Substitutions in a nanobody against CbI

The target is CbI, the LysR-family regulator of the bacterial alkanesulfonate utilization operon: MNFQQLKIIREAARQDYNLTEVANMLYTSQSGVSRHIRELEEELGIEIFIRRGKRLLGMTEPGKALLSIAERILNEAQ

The starting nanobody, numbered sequentially rather than by an antibody scheme: QVQLQESGGGLVQAGGSLRLSCAASGNVSNLNYMGWYRQAPGKEREFVAAIILFLLTTYADSVKGRFTISRDNAKNTVYLQMNSLKPEDTAVYYCASGKNKYWGQGTQVTVSS

Folding the sequences together gives this model.
């Protein structure tokens, strides 16, 4: 788990789960954003997002818990 | 496959304390998320607390400062220390792991005034 992944999780919640906008806001590619999410989900053994096909619709309960932690960590690092 | 067993529920007076336990067994090598949820009669299940990567904790606002989640890695057991209990904490408490597809049977907590 790293700061870029946490920034991606926070930005996804801010951008209504639009990963193209997340990539734009973070100056990276959508495929890179998607890969970071998958790697974090595999590391934690959770699904962070509710999905319909490739579309993200919202957060799972573990995802909401992770978001709360991500916001706290990123706020302390400022 | 993971099996979860909650224990430690009971009847307690308001202001009292209880400690819940959630023992995990089976394929426990991949338990990087453990959470507590509760369901009161006639209400939807709600989030209480979670522990991620054995040390990162988060709580629902209604329990912050009163409840503490912790983990004993040697026992594969997660604890919920509940202090300053209130009647509104009365619920069945459930432990969950991973993708929330493994739930315990629940343990009843009843807080009387």
């Amino acid at each position: 788990m790293n700061f870029q992944q946490l920034k991606i999780i926070r930005e996804a919640a801010r951008q209504d789960y639009n990963l193209t906008e997340v990539a734009n806001m973070l100056y990276t590619s959508q495929s890179g954003v998607s890969r970071h999410i998958r790697e974090l989900e595999e590391e934690l053994g959770i699904e962070i997002f509710i999905r319909r096909g490739k579309r993200l619709l919202g957060m799972t309960e573990p995802g909401k818990a992770l978001l709360s932690i991500a916001e706290r960590i990123l706020n302390e690092a400022q | 496959q993971v099996q979860l067993q909650e224990s430690g529920g009971g009847l307690v007076q308001a202001g009292g304390s209880l400690r819940l336990s959630c023992a995990a067994s089976g394929n426990v090598s991949n338990l990087n998320y453990m959470g507590w949820y509760r369901q009161a009669p006639g209400k939807e299940r709600e989030f209480v607390a979670a522990i991620i990567l054995f040390l990162l904790t988060t709580y629902a606002d209604s329990v912050k400062g009163r409840f503490t989640i912790s983990r004993d890695n040697a026992k594969n057991t997660v604890y919920l220390q509940m202090n300053s209990l209130k009647p509104e904490d009365t619920a069945v408490y459930y432990c969950a792991s991973g993708k929330n597809k493994y739930w315990g049977q629940g343990t009843q907590v009843t807080v009387s005034s």

All structures and binding changes here are computed predictions, not measurements.

1. Binder L53 touches target M1 and L44, while binder T58 meets target A65 and I69 and hydrogen-bonds to S68. Which is predicted to bind more tightly, L53E/T58I or the baseline (the best design so far)? Result: The baseline, by far. The mutant cannot be placed reliably. Putting a charge against a nonpolar surface and removing a hydrogen-bonding hydroxyl may both be costly.

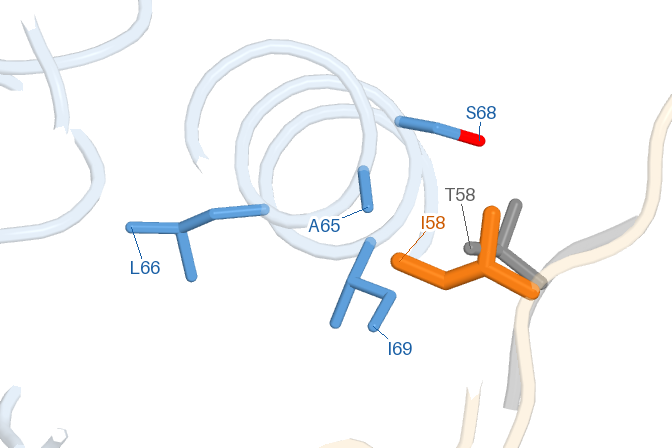
T58I, overlaid on the earlier pose, near target A65, S68 and I69, with old side chains gray, new ones orange and target residues blue. These views use one predicted model apiece and draw its polar contacts as dashes; the text goes by what most predictions agree on, which may be fewer bonds.

2. Binder N32 hydrogen-bonds to target E43's backbone and touches L44. Binder Y33 rests on target I46 and P62, which binder G98 grazes along with G45. Is N32K/Y33M/G98N likely to hurt the interaction? Result: Yes, severely, in the prediction. No dependable pose emerges, so the cause is unclear, though lysine may not reproduce asparagine's short backbone bond.

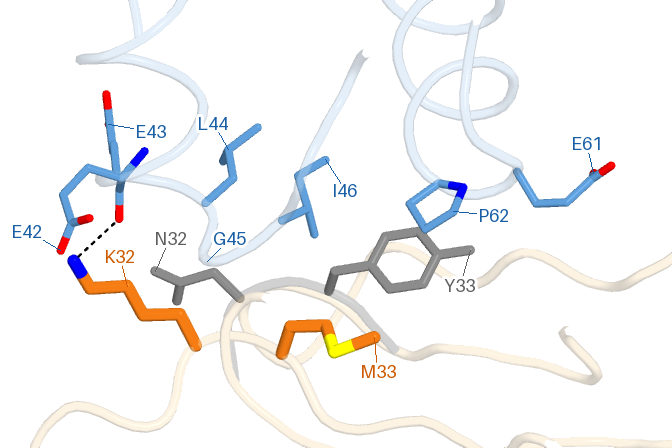
N32K/Y33M beside target E43, L44, I46 and P62.

3. Suppose Y33M/T58L were present, replacing the ring on target I46 and P62 and the threonine by target A65, S68 and I69. Would predicted binding be poorer? Result: No, better, and this becomes the baseline. The pose shifts: M33 lies on target G45 and I46, L58 meets target A65 and L66, and binder K99 gains a salt bridge to target E42. These nonpolar side chains may seat the binder better despite some lost contacts, but neither is tested alone.

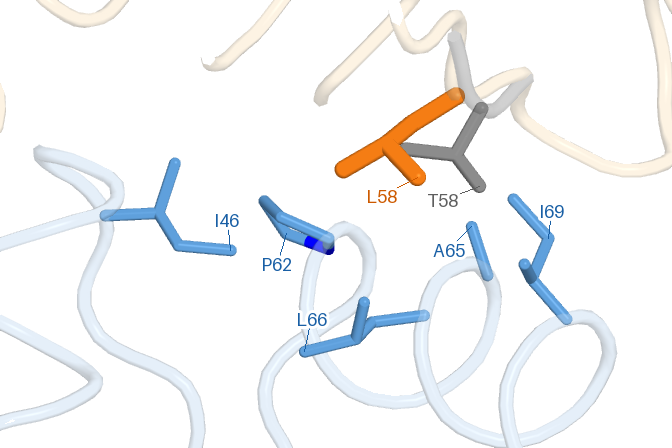
T58L near target A65 and L66, with the old binder overlaid on the new pose.

4. Binder V28 has no lasting contact, N32 bonds to target E43's backbone, and L58 touches target A65 and L66. Does V28T/N32K/L58I improve predicted binding? Result: No, it is much worse. K32 only brushes target E42 to L44, and I58 trades target L66 for P62 and I69. The lost hydrogen bond and altered packing are both plausible causes.

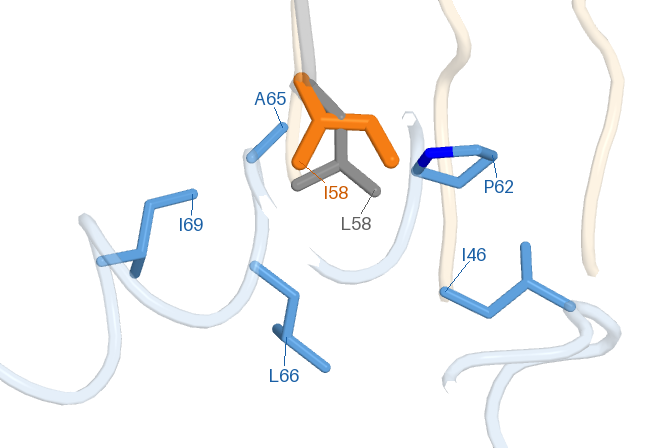
L58I beside target P62, A65, L66 and I69.

5. Binder F54 makes no steady contact, and L58 sits against target A65 and L66. How does F54G/L58I alter the modelled interaction? Result: It is diminished. I58 reaches target P62 and A65 but again misses L66, suggesting that branching near the backbone fits less well. G54, also out of contact, could loosen the CDR2 loop.

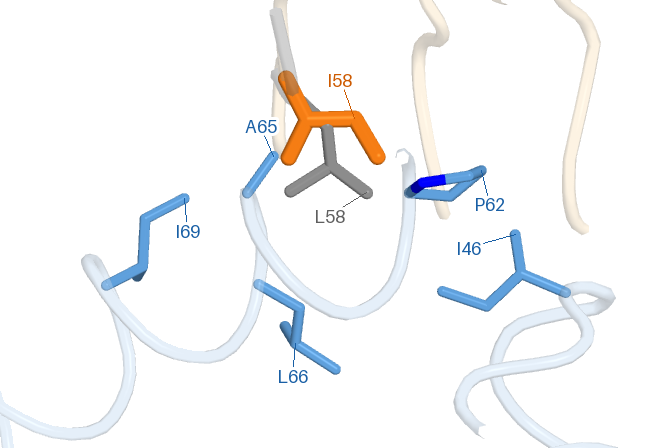
L58I near target P62, A65 and L66.

6. Binder N32 bonds to target E43, and T57 skims target I69. Binder K99 forms salt bridges with target E42 and E47 and a backbone hydrogen bond with G45. Which should bind more tightly, N32H/T57Y/K99D or the baseline? Result: The baseline, by a wide predicted margin. The mutant has no trustworthy pose. Aspartate facing the glutamates probably turns attraction into repulsion, although the other substitutions may contribute.

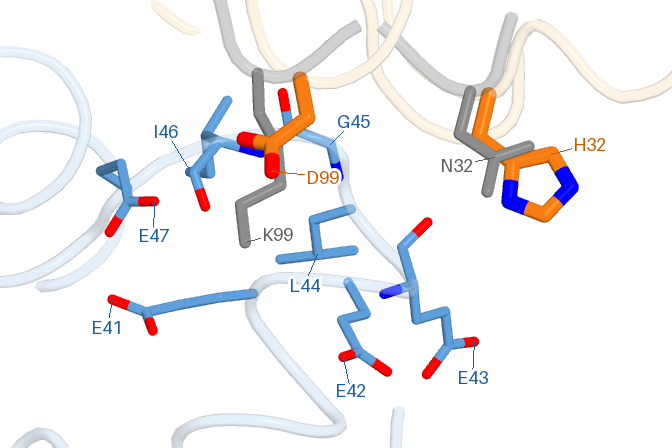
K99D/N32H beside target E42, E43, G45 and E47.

7. Binder N32 holds target E43's backbone, M33 covers target G45 and I46, and G98 makes no regular contact. Is N32K/M33F/G98N expected to hurt binding? Result: Yes, it likely does. K32 forms a salt bridge and a backbone bond with target E42, F33 keeps methionine's partners, and N98 grazes target G45. Binder K99, however, loses its packing against target E47, which may outweigh the new salt bridge.

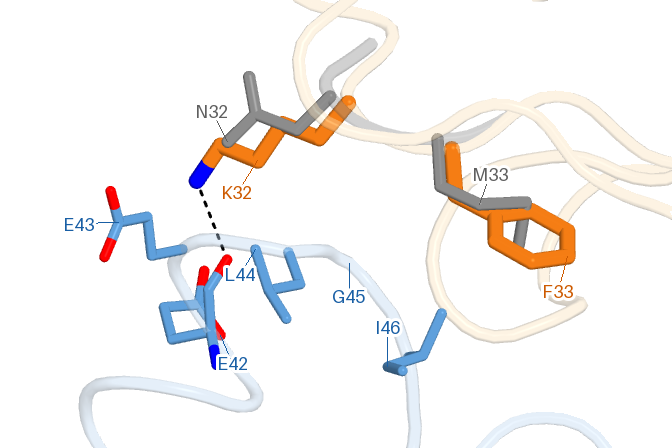
N32K/M33F near target E42, G45 and I46.

8. Binder I52 and L53 both lean on target L44, and Y59 brushes target A65. With I52V/L53F/Y59S, would predicted binding be poorer? Result: Yes, much poorer. All those contacts persist, and F53 adds target E43, so the contacts do not explain the drop.

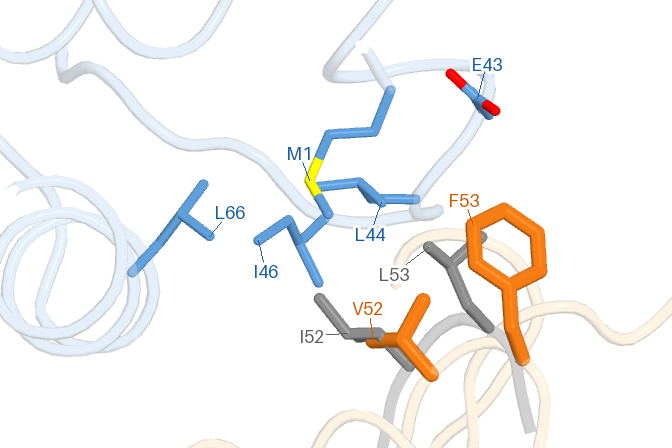
L53F/I52V around target E43 and L44.

9. Binder M33 lies on target G45 and I46, while N100 has no steady partner. Does M33F/N100L raise predicted affinity? Result: No, it falls. F33 keeps the same partners and L100 finds none, but binder K99 loses packing against target I46 and E47. The target E47 contact also went with the previous F33 mutant, so the rigid ring may disturb K99.

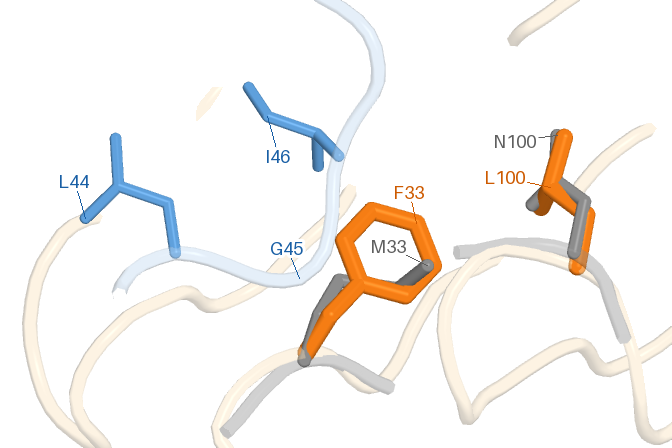
M33F/N100L near target G45 and I46.

10. Binder Y59 only grazes target A65, and G98 has no consistent contact. How does Y59R/G98I change the computed interaction? Result: It is greatly diminished, with no reliable placement. The old contacts offer little explanation, though branched isoleucine might distort CDR3 next to binder K99.

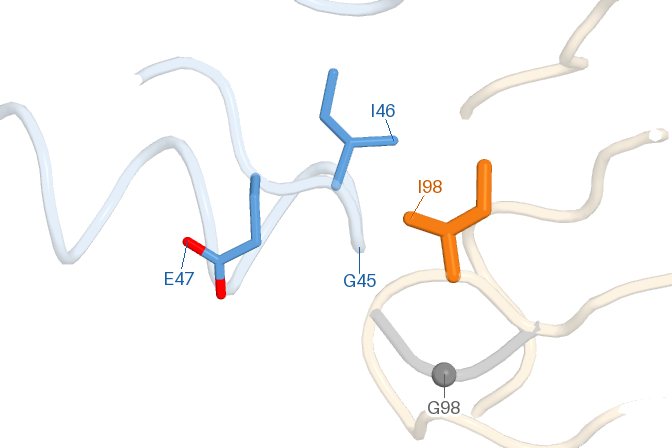
G98I, overlaid on the earlier pose, near target G45, I46 and E47.

11. Binder L53 touches target L44, and L56 touches target I69. Which is expected to bind more tightly, L53G/L56S or the baseline? Result: The baseline, by a large margin. The mutant finds no convincing pose. Shrinking both leucines probably strips too much nonpolar surface from CDR2.

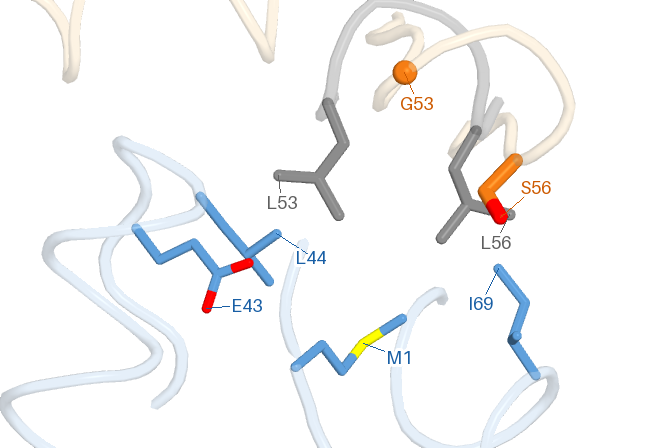
L53G/L56S beside target L44 and I69.

12. Binder I52 contacts target L44, while F54 has no stable partner. Is I52L/F54Y likely to hurt the interaction? Result: No, it should actually help, and it becomes the baseline. L52 spans target L44 and I46, while Y54 stays out of steady contact. Binder L58 gains target P62, and framework F47 forms a backbone hydrogen bond to target E61. Leucine's shape may improve the fit enough to offset binder E46 approaching the like-charged target E61.

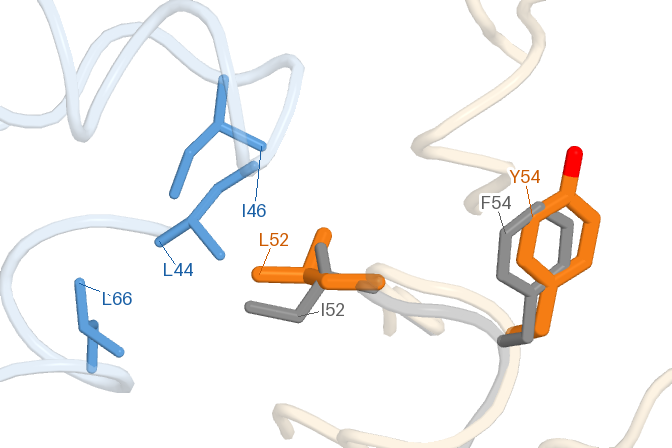
I52L/F54Y near target L44 and I46.

13. Binder M33 covers target G45 and I46, L52 spans target L44 and I46, and Y59 skims target A65. Suppose M33L/L52R/Y59M were present: would modelled binding be poorer? Result: Yes, far poorer, and the pose is uncertain. A long, charged arginine in the nonpolar site at 52 is the likeliest culprit, though it is not isolated.

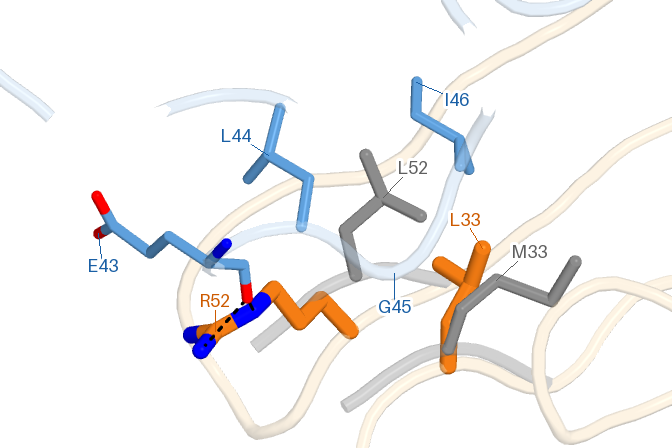
M33L/L52R beside target L44, G45 and I46.

14. Binder L53 touches target E43 and L44, while G98 and N100 lack steady contacts. Does L53K/G98N/N100P improve predicted binding? Result: Yes, it goes up, and this becomes the baseline. K53 lies against target E43, binder Y54 takes over target L44, and N98 grazes target G45. P100 makes no steady contact, and binder K99 loses packing against target G45 and I46. Lysine may suit the acidic surroundings even without a salt bridge, and proline may stiffen CDR3, but their effects cannot be separated.

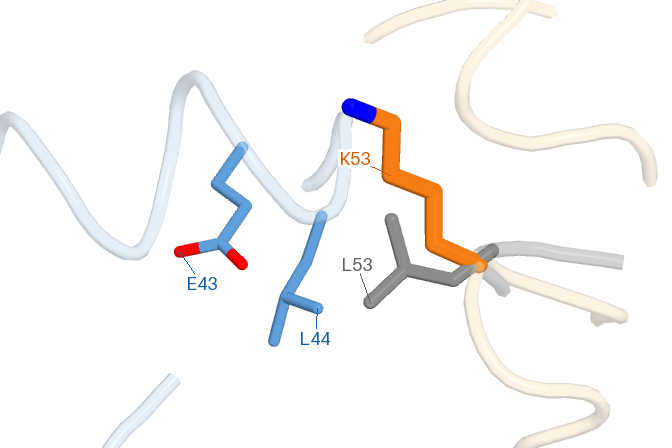
L53K beside target E43 and L44.

15. Binder M33 rests on target G45 and I46, while T57 and Y59 lightly touch target I69 and A65, respectively. How does M33E/T57N/Y59S alter the predicted interaction? Result: It is sharply diminished. The substituted positions keep their partners, but binder N32 and K53 lose packing against target E43. E33 probably suffers from bringing negative charge to a nonpolar spot flanked by target glutamates.

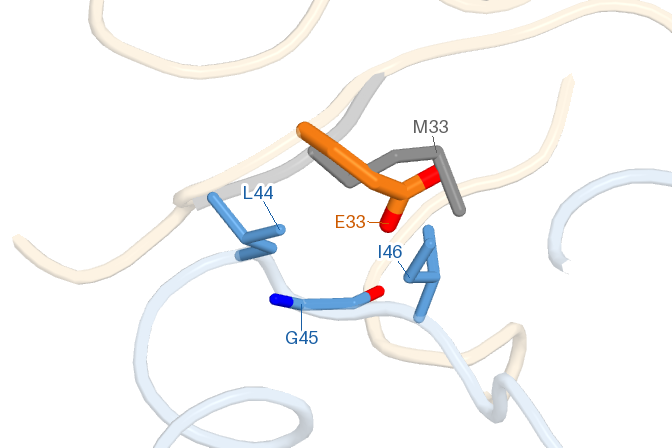
M33E near target L44, G45 and I46.

16. Binder M33 contacts target G45 and I46, and L58 nestles against target P62, A65 and L66. Which is predicted to bind more tightly, M33F/L58F or the baseline? Result: The baseline, by far. The mutant cannot be positioned with confidence. Earlier F33 mutants declined less and kept a pose, so the ring at 58 may add crowding.

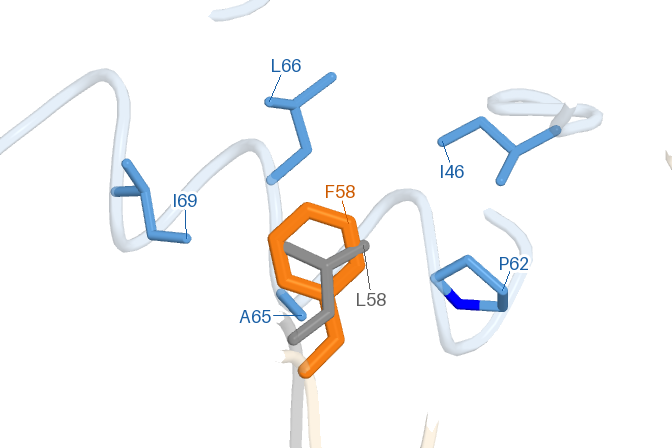
L58F beside target P62, A65 and L66.

17. Binder L52 touches target L44 and I46, and L56 touches target I69. Is L52Y/L56I expected to hurt binding? Result: Yes, badly. The pose shifts, with Y52 meeting target M1 and L44 and hydrogen-bonding to E43, while I56 leaves target I69 for M1. Binder N32 loses its bonds to the backbone of target E42 and E43, and binder D61 nears target E61. Tyrosine's bulk may force this rearrangement, but I56 could share the blame.

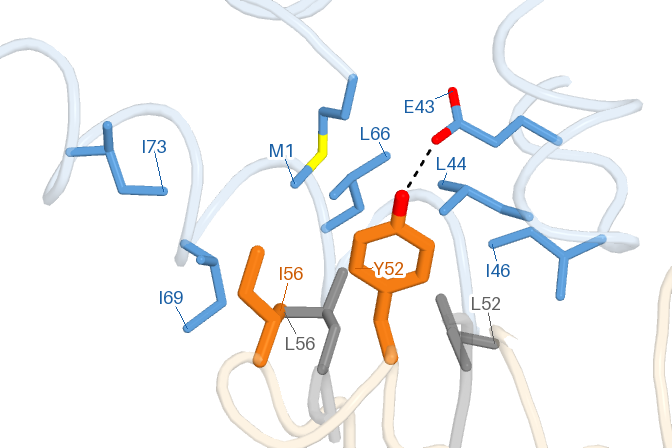
L52Y/L56I near target M1, E43, L44 and I69.

18. Binder M33 lies on target G45 and I46, and L56 on target I69. With M33Y/L56I, would predicted binding be poorer? Result: Yes, much poorer. Y33 keeps methionine's partners, but binder N32 loses its bond to target E42's backbone. I56 again swaps target I69 for M1, suggesting that leucine's shape matters here, although the ring at 33 may also hurt.

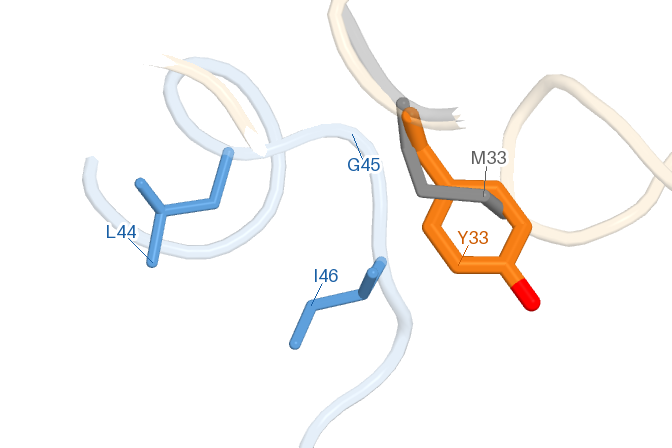
M33Y near target L44, G45 and I46.

The best design overall is mutant 14, which carries Y33M/I52L/L53K/F54Y/T58L/G98N/N100P. It has a confidently modelled interface and is predicted to bind far better than the start: QVQLQESGGGLVQAGGSLRLSCAASGNVSNLNMMGWYRQAPGKEREFVAAILKYLLTLYADSVKGRFTISRDNAKNTVYLQMNSLKPEDTAVYYCASNKPKYWGQGTQVTVSS

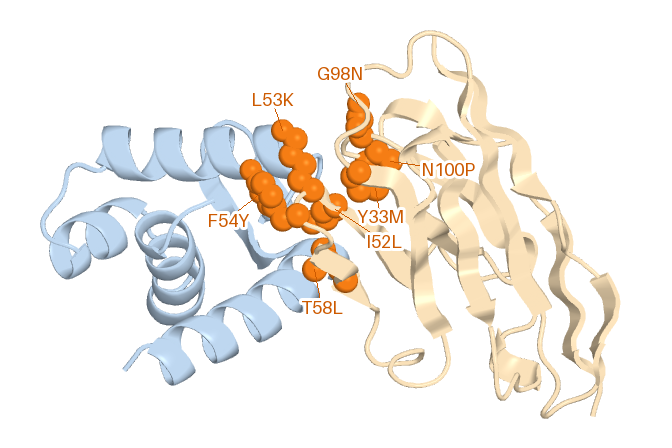
The final complex, with the target pale blue, the binder pale orange and side chains that differ from the start as orange spheres.

For this target, the predictions favor well-fitted nonpolar side chains at the centre of the site. They prefer methionine at binder 33 over target G45 and I46, with leucines at 52 against target L44 and I46, at 56 against target I69, and at 58 against target P62, A65 and L66. Framework F47 extends this surface to target E61 and P62.

At the target's acidic edge, they favor polar and positive groups. Binder N32 bonds to the backbone of target E42 and E43, and binder K99 pairs with target E42 and E47 while bonding to G45's backbone. Binder K53 lies against target E43, and in the final model binder Y54 hydrogen-bonds to that glutamate and touches target M1 and L44.

The predictions argue against acidic residues at binder 33, 53 or 99, rings at 33, 52 or 58, arginine at 52, isoleucine at 56 or 58, and replacing N32. Because every mutant combines substitutions, each of these preferences remains an inference.